The target is the flagellar protein FliJ from Halobacteroidaceae.

Target sequence: MQQFDFKMEKVLDYRQQEEDMIQQELTKIQSVLKKEKEKLNKLVTNKCEIQTKLKEKESNGINLQQAVMYRDHLEVLAAEIEEQKQVVAQIKEEFEKCRSRLLDKTKECKMLNKLKERQFANYKEEFLKEEQKNIDELATNNFIRQADNNQAVI

Starting minibinder, 90 residues: MSDERADLLAFFTAAWIAGEKDPDAEAALDRMEEASGDPGLSDRGIEAFEDYADENMGEAWMRLSMSELLAELMEENPEVRRKAEEILAQ

Predicted complex (target, then binder):
């Protein structure tokens, strides 16, 4: 009986390599997403710091020119925050698309592995059937030979 | 295409589609084989698809998704599509 051969083995190997490549792509997008979220957090923190400084200046007496400078800076930061939120949202969309592709490929690989497991189980069952049949034939032949020898001794 | 080959390809196609639709693909594949009443049908279906892909798809079957490959198979073989749809309707 021939050794087990899953004929779709090359397809499974290639699909697994594709899964690995998509995982690497996802990791890269995740790294970019982390960096852009950090930029957003820094902008938000900077805006909070400027707001705190403005509040302190207002308590100690602020002239009109200083007040305009702080308010203009806060408006620029608010615009930059909104722009960065859009950048983060776009990268999140790319991340989810890549994640969906990975999930689809992973499911495909699981289904191919299940088919391989079934073929191996059937192969093993057929192998054991052939071994048992051969053993039974040998035992039957030995029993008949012993019966014939016993009858001849009489 | 022989009627037996069309039946085997239709079963493989239906089983794969059922697995794609189910959150638990492995359980769906098990149910399809059990419902067939033919424990060897899955293996013969796999072999029929492998032979078909080798004959008709070249390197595409290495690079396309299984869903894309089966869509091409059904497009080229309306009798297989019809039989697969009948199996899935059960």
């Amino acid at each position: 009986m021939q050794q087990f051969d899953f004929k779709m083995e090359k397809v499974l190997d290639y699909r697994q390599q594709e899964e690995d490549m998509i995982q690497q792509e996802l990791t890269k997008i995740q790294s970019v997403l982390k960096k852009e979220k950090e930029k957003l957090n820094k902008l938000v923190t900077n805006k909070c710091e400027i707001q705190t400084k403005l509040k302190e200046k207002e308590s100690n007496g602020i002239n009109l020119q200083q007040a305009v400078m702080y308010r203009d800076h806060l408006e620029v930061l608010a615009a930059e925050i909104e722009e960065q939120k859009q950048v983060v949202a776009q990268i999140k969309e790319e991340f989810e698309k890549c994640r969906s592709r990975l999930l689809d490929k992973t499911k495909e690989c699981k289904m191919l592995n299940k088919l391989k497991e079934r073929q191996f189980a059937n192969y093993k069952e057929e192998f054991l059937k052939e071994e048992q049949k051969n053993i039974d034939e040998l035992a039957t032949n030995n029993f008949i030979r012993q019966a014939d020898n016993n009858q001849a001794v009489i | 295409m022989s009627d037996e080959r069309a039946d085997l390809l239709a079963f493989f196609t239906a089983a794969w589609i059922a697995g794609e639709k189910d959150p638990d693909a492995e359980a769906a594949l098990d149910r399809m084989e059990e419902a067939s009443g033919d424990p060897g049908l899955s293996d013969r279906g796999i072999e029929a698809f492998e032979d078909y892909a080798d004959e008709n798809m070249g390197e595409a079957w290495m690079r396309l998704s299984m869903s894309e490959l089966l869509a091409e198979l059904m497009e080229e073989n309306p009798e297989v599509r019809r039989k697969a749809e009948e199996i899935l309707a059960q």

All structures and outcomes here come from computing and comparing predicted complexes, and none is measured.

The first step is L29Y, in helix 2 of the binder, where the leucine lies against target M111 and K114 and makes a backbone hydrogen bond to R118. Predicted affinity after L29Y stands below that of the starting design. The variant cannot be placed reliably on the target, so its contacts are unknown, though the ring may be too bulky for the site. The starting design remains the current lead.

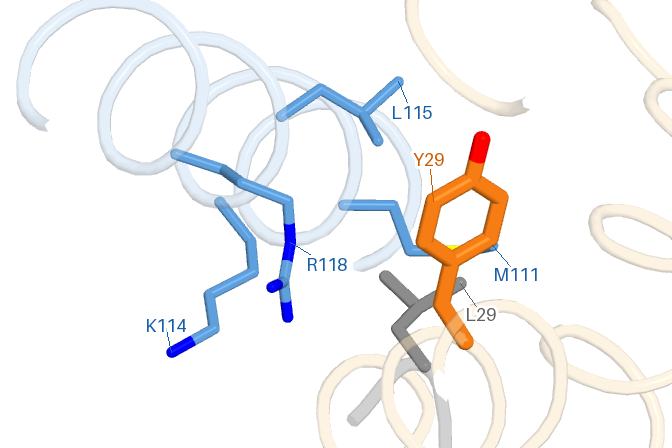
L29Y with target M111, K114, L115 and R118, showing the old side chain in gray, the new one in orange and target residues in blue. Only one of the repeated predictions is pictured each time, with dashes for its possible hydrogen bonds; a bond that most other predictions lack is treated as absent in the text.

S42N, in helix 3, replaces a serine that hydrogen bonds to target R118. The modelled interface after this change is plausibly less stable, so serine stays. No dependable arrangement of the complex emerges, and it is only a guess that a larger polar group fits poorly here.

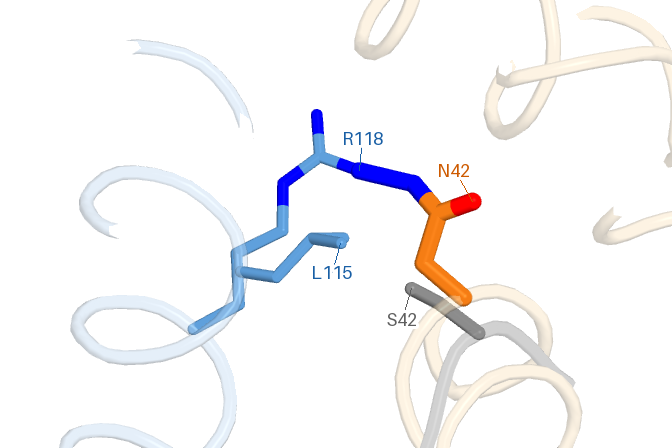
S42N beside target L115 and R118.

D30W removes a helix 2 aspartate that forms salt bridges with target K114 and R118. Predicted binding goes down sharply, and the change is dropped. The binding geometry is too uncertain to read, so the lost charge, the added bulk or both could be responsible.

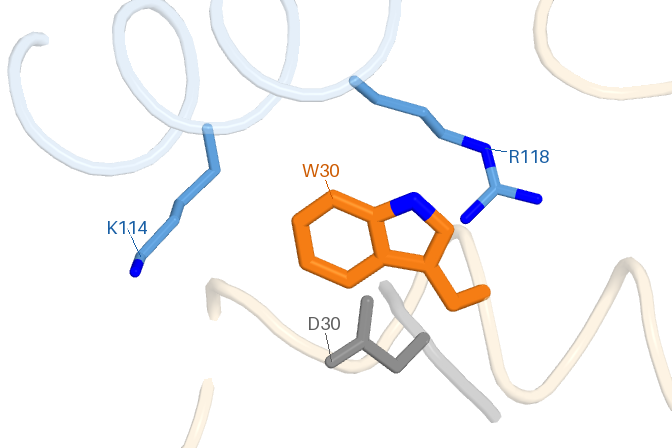
D30W with target K114 and R118.

In helix 4, W61L replaces a tryptophan that rests on target V11 and makes a backbone hydrogen bond to R15. With W61L, the binder is predicted to grip the target better, and this variant becomes the current lead. Leucine keeps the same contacts, which leaves the gain unexplained, although a smaller nonpolar side chain may settle against V11 more easily.

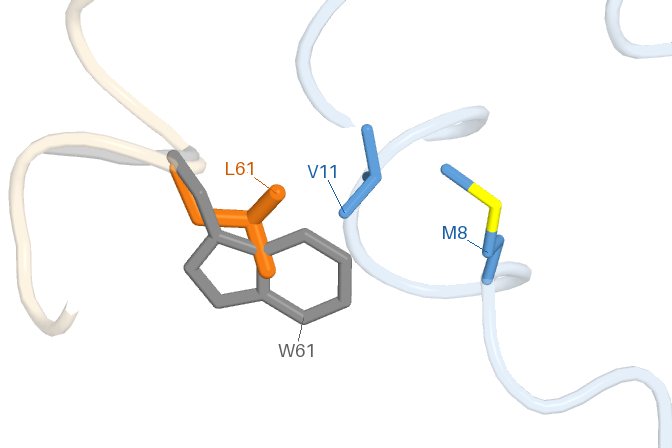
W61L near target M8 and V11.

D30A trims away the carboxylate that pairs with target K114 and R118. If it is built into the current lead, the target is expected to find the binder a looser partner. Alanine only grazes R118, while binder A25 loses its packing against target K107 and M111, and binder L29 comes away from M111. Since both a small and a large uncharged replacement fare badly, the negative charge probably matters, and D30 is kept.

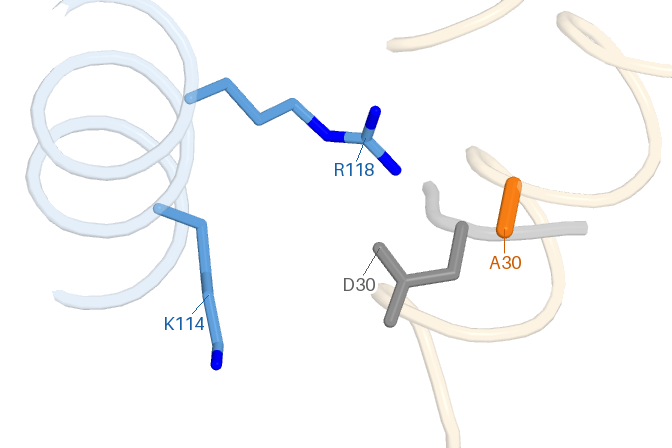
D30A with target K114 and R118.

S65L alters the loop before helix 5, where the serine just brushes target R15 and E108. Once this change is made, the binder is predicted to bind much more loosely. Leucine does pack against E108, but binder G19 and D22 lose their backbone hydrogen bonds to target K107, and binder A25 also leaves that lysine. The added bulk may shift how the whole binder sits, and the current lead keeps serine.

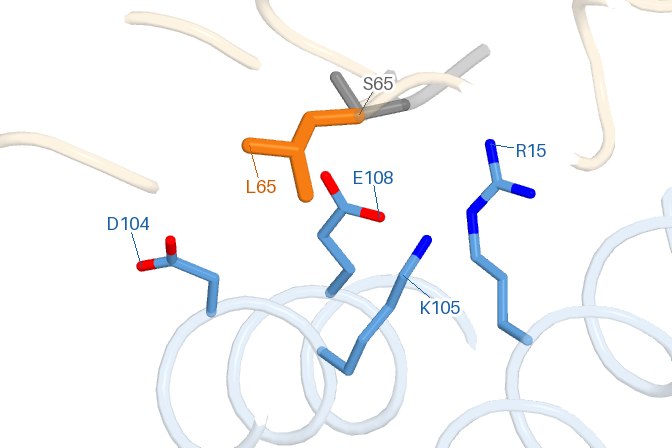
S65L among target R15, D104, K105 and E108.

G19W puts a large ring on helix 1, where the glycine makes a backbone hydrogen bond to target K107. Computed affinity after this step stands below that of the current lead, which retains glycine. Tryptophan reaches target M111, K114 and L115, but the bond to K107 disappears, as do the contacts of binder D22 with K107 and binder A25 with K107 and M111. The new packing seems to come at the expense of a close backbone approach.

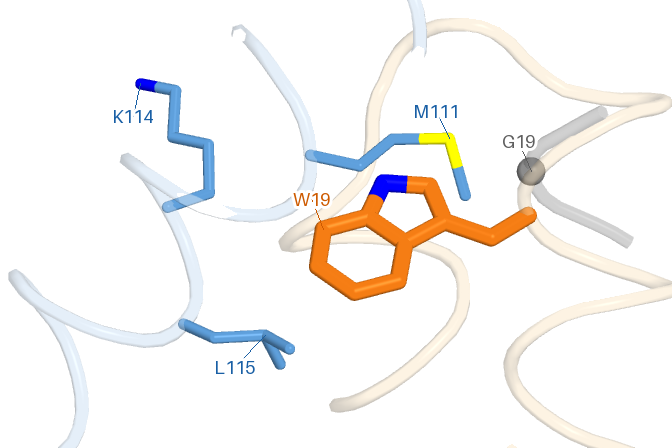
G19W with target M111, K114 and L115.

I46F enlarges a helix 3 residue that sits against target M8, L115 and Q119. The predicted interface is plausibly more stable, and I46F joins W61L in the current lead. Phenylalanine keeps those neighbors and adds target F6, suggesting that the ring fills a largely nonpolar patch more completely.

Elsewhere, binder E50 gains a hydrogen bond to target Q119, and binder D51 a salt bridge with target K7. The binder also gives up the packing of E33 against target R118 and of D43 against target Q119, along with the backbone bond from M62 to target R15.

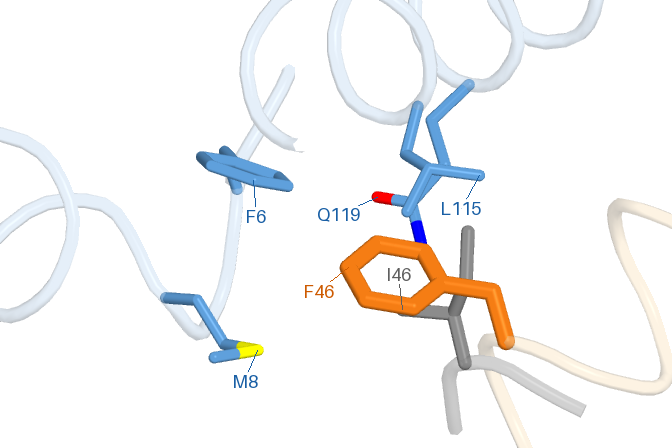
I46F among target F6, M8, L115 and Q119.

E20M replaces a helix 1 glutamate whose contact is a backbone hydrogen bond to target K107. Predicted binding stays put, and the change is not carried forward. Methionine keeps the bond and lies against target D104, K107 and M111. Binder D43 gains packing and a salt bridge with target R118, and binder F46 reaches target L112. Losses may offset these gains, as binder W16 leaves target L115, and binder D30 and S42 lose their polar links to R118.

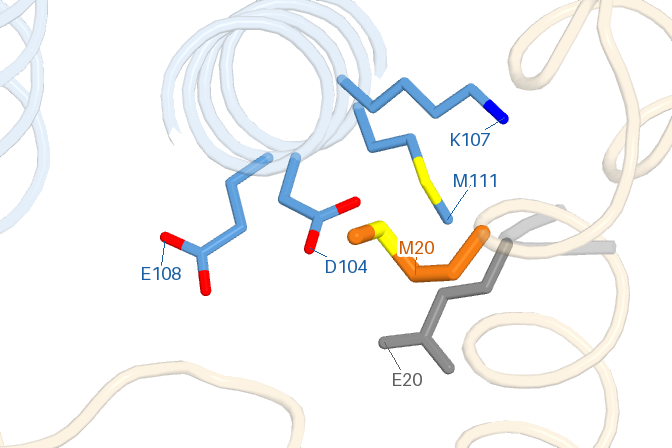
E20M with target D104, K107, E108 and M111.

S42L exchanges the serine hydrogen bonded to target R118 for a nonpolar residue. With it, the modelled binder grips the target better, and the change enters the current lead. Leucine nestles against target L115 and R118, while binder D43 gains packing and a salt bridge with R118. Given the poorer result with similarly sized asparagine, this site probably favors a hydrocarbon surface beside the arginine's long stem.

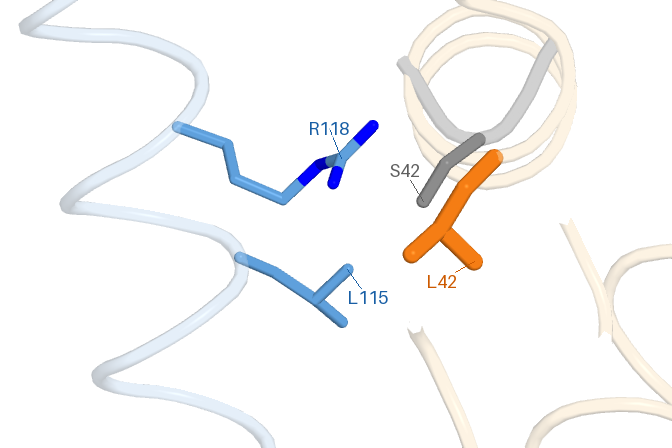
S42L beside target L115 and R118.

G19K lengthens a residue that, in the current lead, only skims target K107 and M111. With lysine engineered in, the target is predicted to find the binder a looser partner, so glycine stays. The lysine lies on M111, but binder E20 and D22 lose their backbone bonds to K107, and binder W16 parts from target L115. Tryptophan also disturbed the contacts with K107, so size is a likelier common cause than charge.

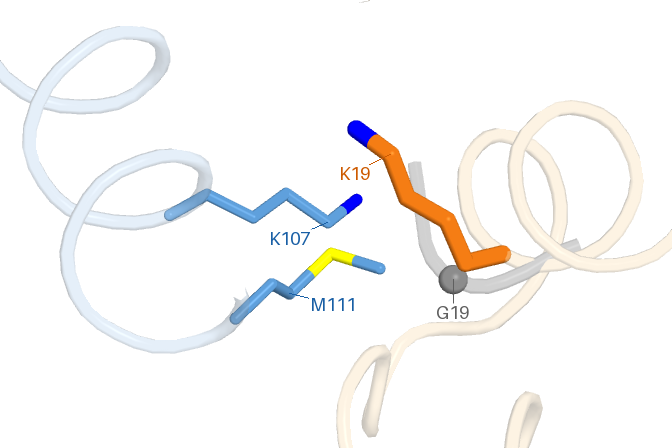
G19K near target K107 and M111.

E20V places a short, branched side chain where glutamate makes its backbone bond to target K107. Once valine is in place, the binder is expected to bind about as before, and the current lead is unchanged. The bond persists, as it does with methionine, which fits a contact that depends little on the side chain.

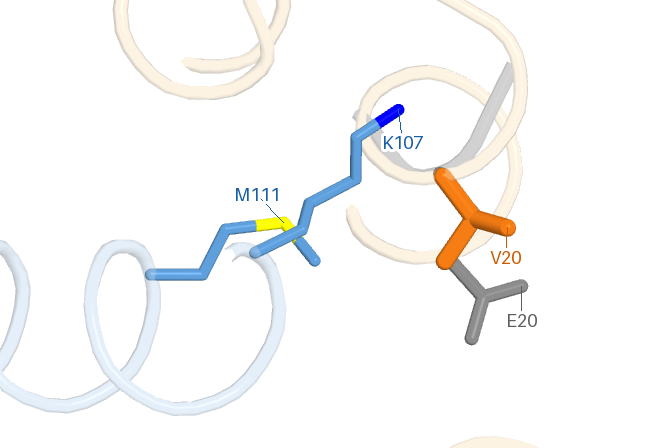
E20V near target K107 and M111.

L42I moves the branch point of the side chain that rests on target L115 and R118. Predicted affinity stands about level with that of the current lead, which keeps leucine. Isoleucine holds on to R118 but not L115, suggesting that nonpolar packing against the arginine matters more than exact shape.

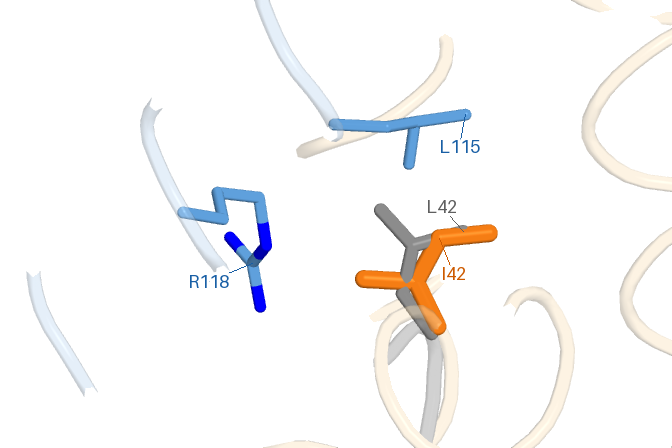
L42I beside target L115 and R118.

M62F replaces a helix 4 methionine lying across target K10, V11 and Y14. The computed interface is plausibly as stable as before, and methionine is retained. Phenylalanine covers the same residues, so this surface appears to accept either a flexible or an aromatic hydrophobic group.

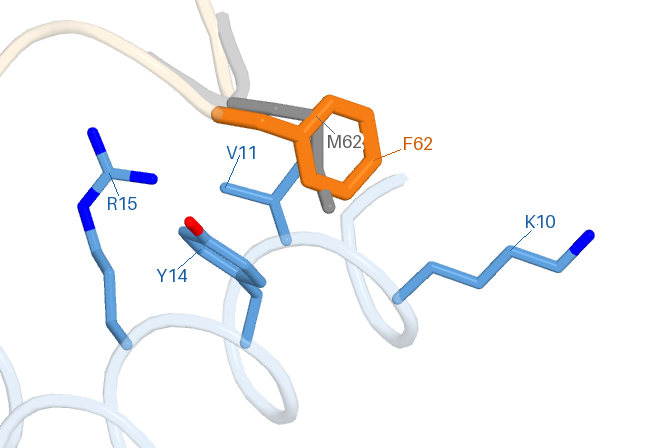
M62F with target K10, V11, Y14 and R15.

L69Y, in helix 5, changes a leucine in only faint contact with target R15. Predicted binding stays about where it was, and the change is not taken up. Tyrosine finds no consistent partner on the target, probably because the position lies at the edge of the interface.

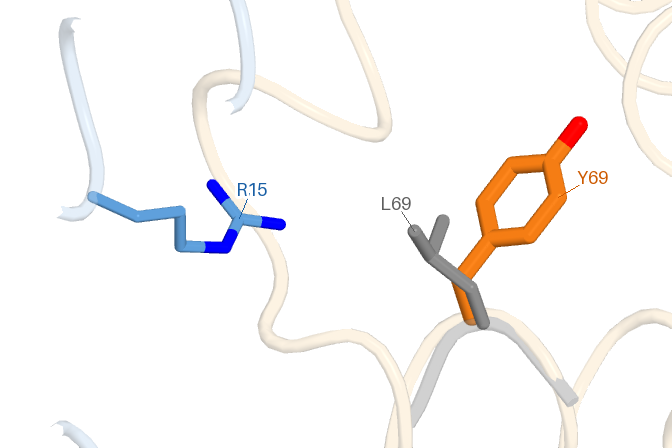
L69Y near target R15.

The best design in the series carries W61L, I46F and S42L. Its predicted binding ranks far above that of the starting design, and its interface is modelled with confidence.

Final sequence: MSDERADLLAFFTAAWIAGEKDPDAEAALDRMEEASGDPGLLDRGFEAFEDYADENMGEALMRLSMSELLAELMEENPEVRRKAEEILAQ

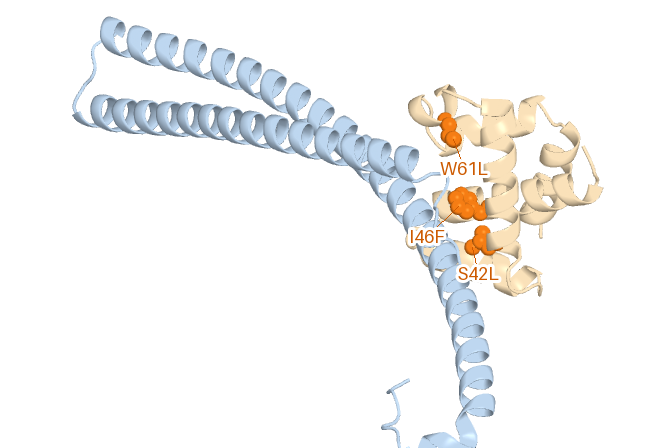
The whole final complex, with the target in pale blue, the binder in pale orange and the side chains that differ from the start as orange spheres.

The predictions favor a binder that covers the target's nonpolar residues with side chains sized to each site. Binder position 46 does better with an aromatic ring spanning target F6, M8, L115 and Q119. Position 42 suits leucine or isoleucine against target R118, and position 61 prefers leucine to tryptophan against target V11. Binder F12, W16, A25 and L29 together cover the target's surface around M111 and L115, while binder F49 meets target M8. Of these, only L29 is varied, and leucine ranks above tyrosine.

Around this packing, the favored design sets acidic side chains against the target's basic ones. Binder D30, paired with target K114 and R118, has the most direct support. Binder E33 and D43 also pair with R118, and binder D51 with target K7. Backbone hydrogen bonds tie binder E20 and D22 to target K107, binder L61 and L64 to target R15, and binder M66 to target E108.

The predictions argue against removing the charge at binder position 30, placing asparagine at 42, or adding bulk at G19 or S65, where new packing comes with lost contacts to target K107. The changes tried at binder positions 20, 62 and 69 are tolerated but bring no predicted gain.